Side-chain swaps in a minibinder against a DUF4365 protein

A phenylalanine, set among hydrophobic strand residues and flanked by helices and loops, marks the site on the target, a DUF4365 domain-containing protein from Bacillota. Because all structures and outcomes here are computed, the effects on binding are estimates that no experiment has checked.

Target sequence: MELSSYGLDVYTSEVDDHGIDFVVKFNNRFIEFQVKSILRTDYIFMTKRHWDITNESLYLFLMIFEQGKEPQPFIIPATAWRVPTDLLKIRDYDGLKSEPEYGMNLSRKNRPLLEEFMIDHFIKKLESI

Starting binder sequence: NKKNKKAAAIAFAMLYFAFRALMSVDPKNKFKELKKDFSDLTVKFADYISNDDDDDDDDDEFEELLKELRDLAKRLIKEYKKLKKKKKQ

Predicted starting complex, target first:
Amino acid sequence: MELSSYGLDVYTSEVDDHGIDFVVKFNNRFIEFQVKSILRTDYIFMTKRHWDITNESLYLFLMIFEQGKEPQPFIIPATAWRVPTDLLKIRDYDGLKSEPEYGMNLSRKNRPLLEEFMIDHFIKKLESI
Amino acid sequence: NKKNKKAAAIAFAMLYFAFRALMSVDPKNKFKELKKDFSDLTVKFADYISNDDDDDDDDDEFEELLKELRDLAKRLIKEYKKLKKKKKQ
Repeated sequence: MELSSYGLDVYTSEVDDHGIDFVVKFNNRFIEFQVKSILRTDYIFMTKRHWDITNESLYLFLMIFEQGKEPQPFIIPATAWRVPTDLLKIRDYDGLKSEPEYGMNLSRKNRPLLEEFMIDHFIKKLESI
Repeated sequence: NKKNKKAAAIAFAMLYFAFRALMSVDPKNKFKELKKDFSDLTVKFADYISNDDDDDDDDDEFEELLKELRDLAKRLIKEYKKLKKKKKQ
């Protein structure tokens, strides 16, 4: 998809060893996205191997689906997990034998917490830079 | 088919991002027809992702969805090119 004439380029990733699904170039900055979709679950998880919360260029493109309705898109920076909340969780498994996992608790109680991550808020921030 | 649904989700996310970026630089909402067609496509995509029925039809549904995504992407690129020409003025 070619949007470069407006300062916006969109690429698919051919190499999937890093968990990146697509990349956007905006004003010489690269924004890396992993795509997650939920339909009937209230939880998502990312392994530490595929989710680097110190990477300021990494974002989750989250789409929440309900049948017959427009999906709701959200963009959550990977760095948001540095401050765990009711929405953003860090989990450890069985002491030393498992890597910590990062997750989102998307129960109905927590869905209002997604408002700050609505896609239009991200785009407004991107344009103000 | 799980592979098709993942590929469709990635393609749609890319289109969704580009679409919302276009809308953000058009404060007068001149793209009424494009907005309606995009909204209709998002519902079709949501139904495709939500419908986990028989695998027999999946390849046909997937290919039709990709065609609609590609057609809308062409219109989106055309509108971006128009905005580039106006900015040069």

That phenylalanine is target F61. The 89-residue binder lays its first helix across the strands, its second beside target F65, and its third near the target's N-terminus. Swaps always refer to the binder, and each design is compared with the baseline, the best design up to that point.

Following A13G/A73G, predicted binding is reduced. Binder A13 nestles against target F22, V35, F61 and M63, whereas glycine only grazes F61. Position 73, in the third helix, loses a faint contact with target M1. The missing methyl at 13 may matter, though either glycine could also loosen its helix.

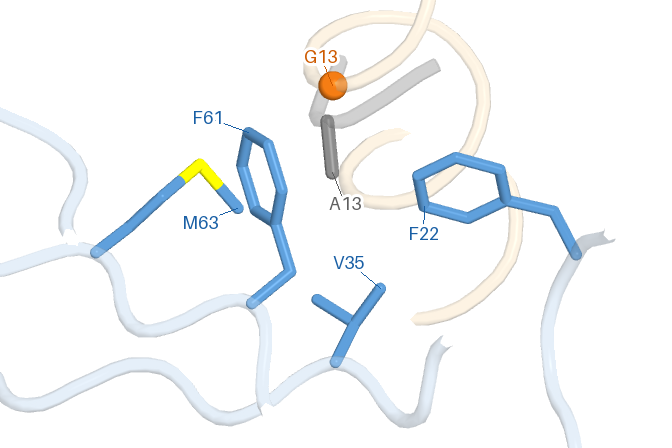
A13G near target F22, V35, F61 and M63, with the old side chain gray, the new one orange and target residues blue. Throughout, dashed lines are the polar contacts of just the one model drawn; the discussion ignores those that don't recur across predictions.

I10F/I77S seems to hurt predicted binding badly, leaving no reliable bound model. In the baseline, binder I10 rests against target D21 and V35, and I77 brushes target E2 and L3. A bulky ring at 10 or a polar residue at 77 could be responsible.

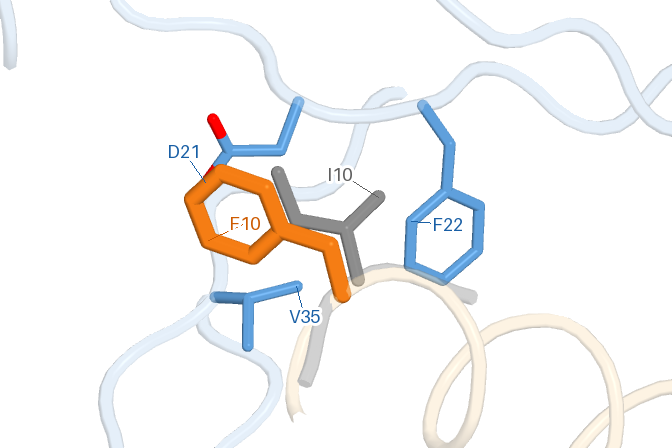
I10F beside target D21, F22 and V35.

With F17K/S50V, the binder is expected to bind much less strongly, and its placement becomes uncertain. Binder F17 fills a pocket formed by target L8, V24, F33, F61, I75 and F122, while S50 meets target L39 and Q67. Burying a charge in that pocket is the likelier problem, although the swaps are not separated.

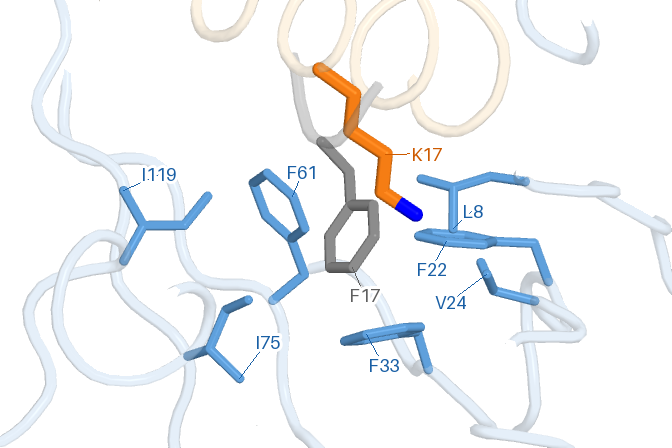
F17K among target L8, V24, F33, F61 and I75.

Following A13G/I49F, modeled binding is weaker. Binder F49 contacts target F65 just as isoleucine does, but G13 retains only glancing contact with target F22, F61 and M63. The recurrence of glycine in a weaker design suggests that the alanine methyl is useful.

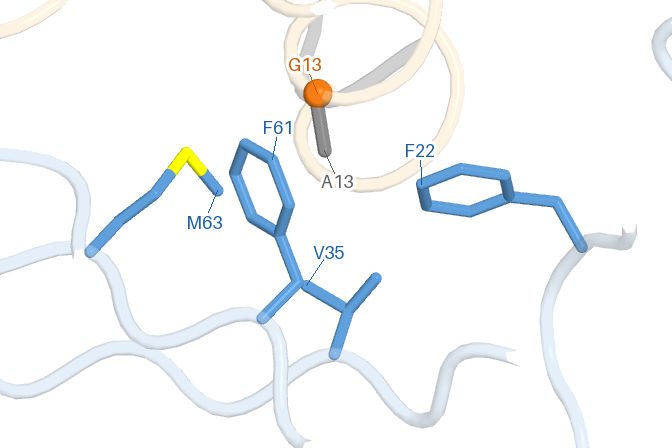
A13G facing target F22, V35, F61 and M63.

S50Y seems roughly neutral for predicted binding. The tyrosine, in the second helix, keeps target L39 and Q67, reaches R40 and forms a backbone hydrogen bond with it. These added contacts bring no clear gain, so serine stays.

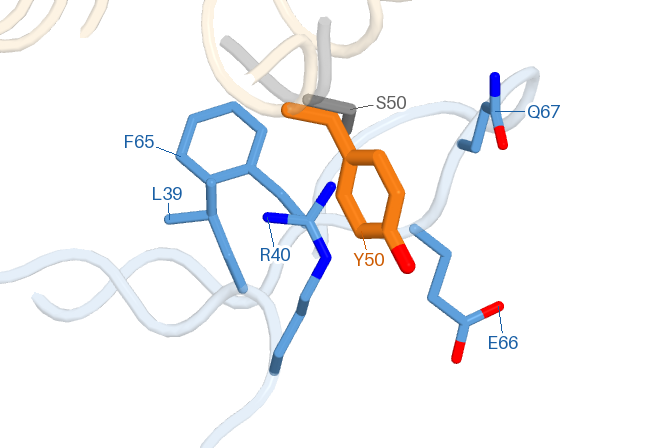
S50Y beside target L39, R40 and Q67.

If the binder carries F17A/A46K, it is expected to bind far less strongly, and no dependable complex emerges. Alanine would leave the pocket around binder F17 largely empty, while lysine puts a charge where binder A46 meets target F65. Either could be costly.

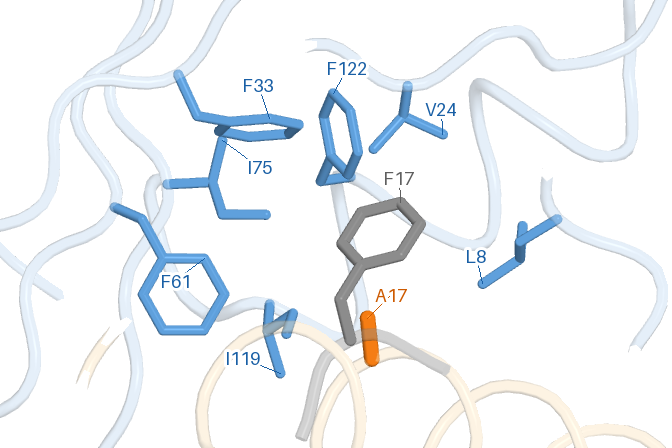
F17A among target V24, F33, F61, I75 and F122.

Following I10K, predicted binding is essentially unaltered. The lysine keeps contact with target D21 but not V35, and nearby binder K6 loses its salt bridge to D21 and its hydrogen bond to the V35 backbone. Small gains elsewhere, including binder F17 against target L126, may compensate. Isoleucine is retained.

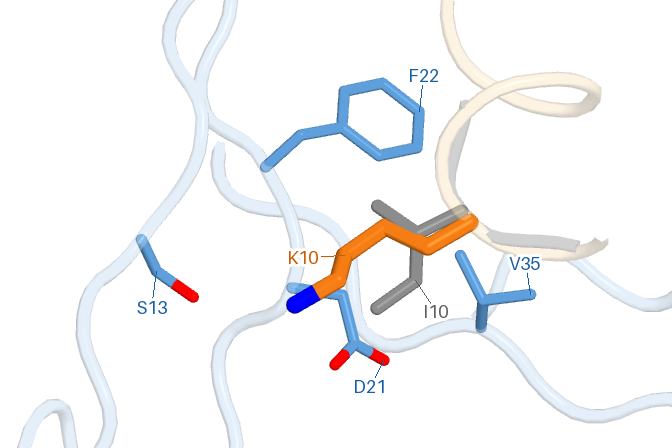
I10K beside target D21, F22 and V35.

M14E appears to help modeled binding and becomes the baseline. Methionine in the first helix lies against target V10, T12 and F22. Glutamate keeps the V10 and F22 contacts and hydrogen-bonds to T12, which suggests that this spot suits a carbon stem with a polar tip.

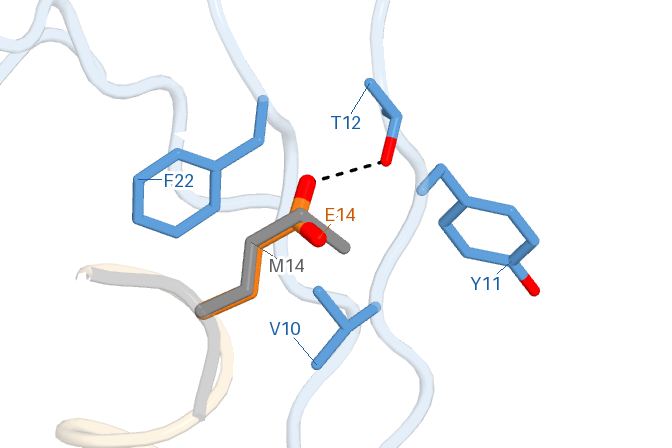
M14E against target V10, T12 and F22.

With A13R, the binder is predicted to bind much less strongly, and no bound arrangement is trustworthy. Binder A13 sits close against target F22, V35 and F61. A long, charged side chain probably cannot fit this tight, nonpolar space.

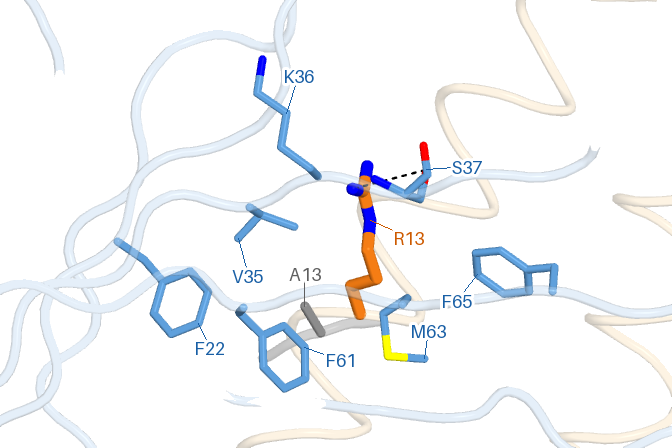
A13R among target F22, V35, F61 and M63.

Following E14K, computed binding is about the same, and glutamate stays. Lysine reproduces the contacts with target V10 and F22 and the hydrogen bond to T12. Since reversing the charge changes little, the advantage over methionine more likely comes from hydrogen bonding.

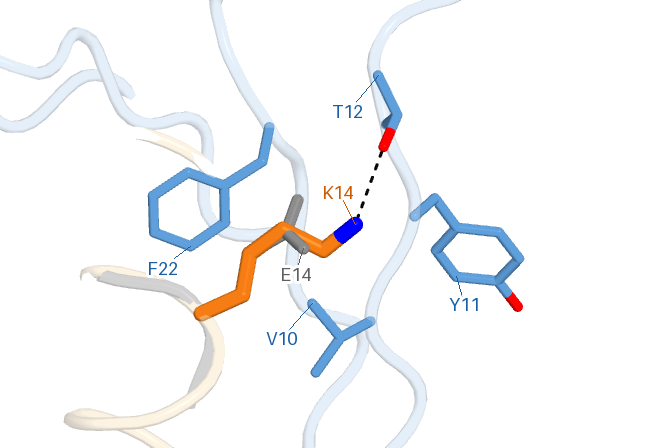
E14K against target V10, T12 and F22.

K6R/A46L looks helpful to predicted binding, and both swaps enter the baseline. Arginine preserves the lysine's salt bridge to target D21 and hydrogen bond to the V35 backbone. Binder A46 has no stable contact by this stage, whereas leucine reaches target F65 and P71. That added nonpolar contact is a plausible source of the gain, but neither swap is tested alone.

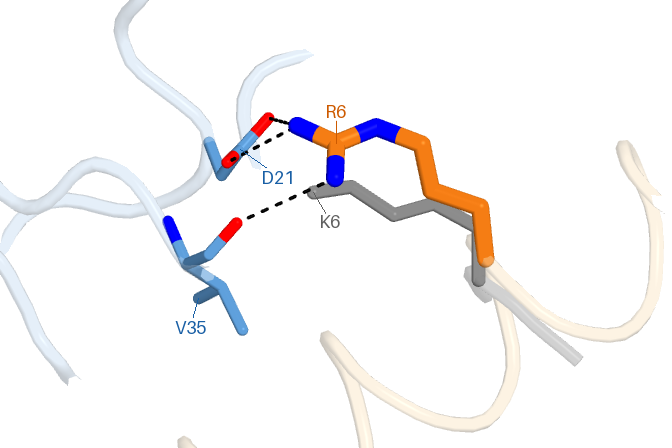
K6R beside target D21 and V35.

If edited by R6F/F17K/I77V, the binder is expected to bind far more weakly, with no credible placement on the target. Phenylalanine at 6 cannot pair with target D21, lysine at 17 again brings charge to the hydrophobic pocket, and valine shortens a side chain resting on target L8 and V10. Their separate costs are unknown.

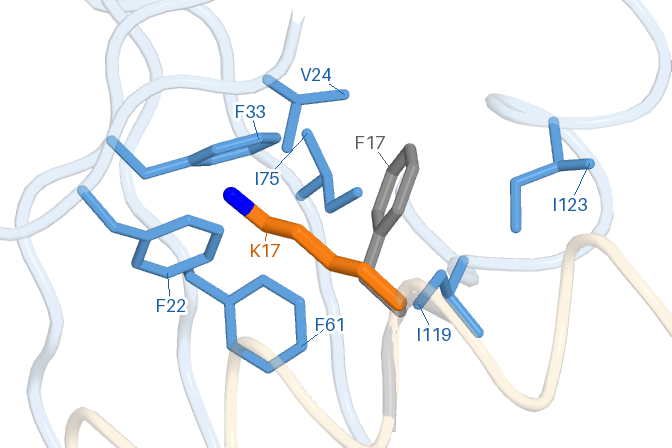
F17K, overlaid on the baseline pose, among target V24, F33, F61 and I75.

Following E14R/R20Y/K81L, predicted binding is reduced. Binder R14 keeps the glutamate's contacts. Y20 lies against target P73, I119 and D120 but gives up the salt bridge to D120, and L81, in the third helix, trades a salt bridge with target D9 for contact with target Y6. The lost charge pairs are the likeliest explanation.

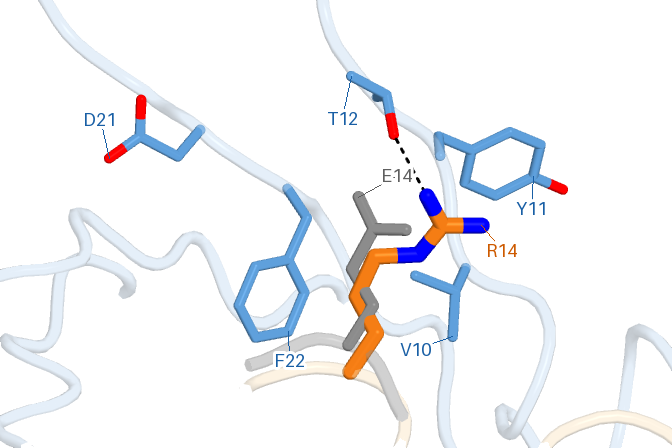
E14R near target V10, T12 and F22.

Y16T/A21L/S50F appears to improve modeled binding and is carried forward. Binder T16 loses the tyrosine's hydrogen bond to the backbone of target P71, keeps P73 and gains F61. Binder L21 settles against target L8 and E127, which alanine only skims, and F50 turns a faint contact with target L39 into firmer ones with L39 and F65. Fuller nonpolar packing may explain the gain, though no single swap can be credited.

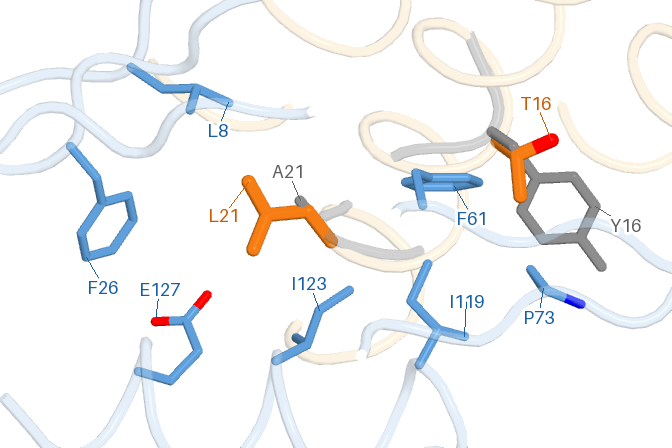
Y16T and A21L with target L8, F61, P73 and E127.

With F50L/D52E, the binder is expected to bind about as strongly, so the baseline stands. Leucine keeps target L39 but loses F65. Glutamate, in a binder loop, preserves the salt bridge to target R40 and adds packing against it. The changes may offset each other, or both may matter little.

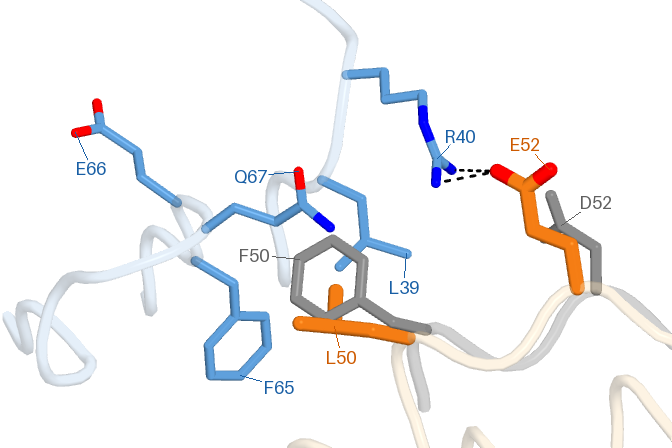
F50L and D52E near target L39, R40 and F65.

Following F17Y, predicted binding is sharply reduced. Binder F17 contacts target V24, F33, F61, I75 and F122, but tyrosine holds no lasting contact. The binder shifts, and its L21 leaves target L8 and E127. Only a hydroxyl is added, so the pocket probably lacks either room or a polar partner for it.

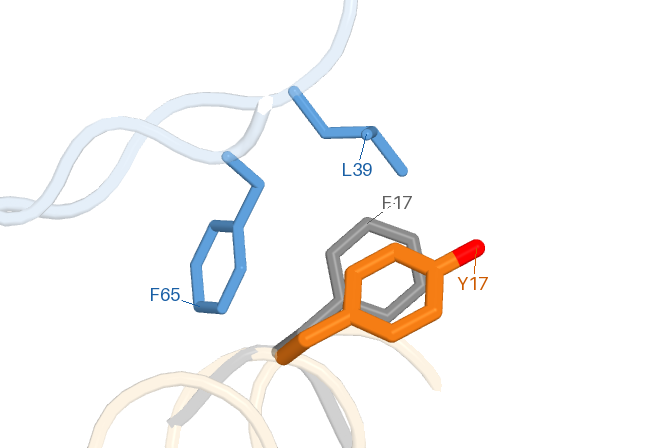
F17Y, with the baseline binder overlaid on the new pose and target L39 and F65 drawn.

R20T/T42A/F45A seems very damaging to predicted binding. Binder T20 touches target F61 and I119 but has no salt bridge to D120. In the second helix, A42 contacts target F65 instead of P71, and A45 loses the phenylalanine's hold on F65. The binder moves, perhaps because several supports shrink at once.

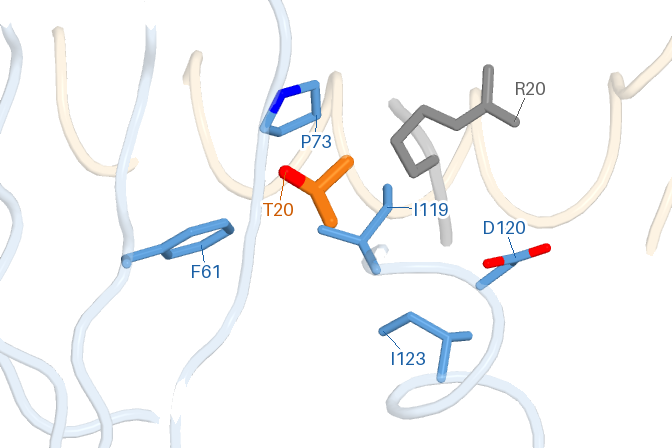
R20T near target F61, I119 and D120.

The best design overall carries K6R/M14E/Y16T/A21L/A46L/S50F. It is predicted to bind far better than the starting binder, and its interface is modeled with confidence.

Final binder sequence: NKKNKRAAAIAFAELTFAFRLLMSVDPKNKFKELKKDFSDLTVKFLDYIFNDDDDDDDDDEFEELLKELRDLAKRLIKEYKKLKKKKKQ

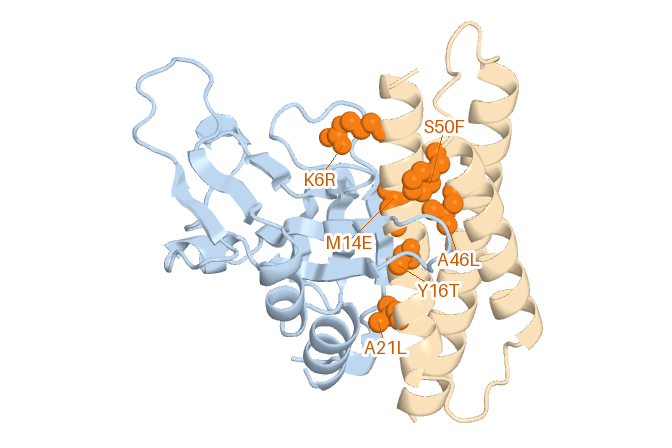
The final complex, with the target pale blue, the binder pale orange and side chains that differ from the start as orange spheres.

The predictions favor a closely fitted hydrophobic center, with phenylalanine at binder position 17 in the pocket lined by target V24, F33, F61, I75 and F122, and alanine at 13 against target F22, V35 and F61. Tyrosine at 17 and arginine at 13 are strongly disfavored on their own. Lysine or alanine at 17 and glycine at 13 also look best avoided, although they appear only alongside other swaps.

Around that center, the models favor a long, polar-tipped side chain at binder 14, glutamate or lysine, that can hydrogen-bond to target T12. On evidence from combined swaps, they also favor nonpolar bulk at binder 45, 46 and 50 around target F65, leucine at 21 and threonine at 16. Binder positions 10 and 50 tolerate some variation. At the rim, the best design pairs binder R6, R20, D52 and K81 with target D21, D120, R40 and D9, respectively. Designs that remove the charge at 6, 20 or 81 along with other changes are predicted to bind more weakly, so keeping those pairs is the safer choice.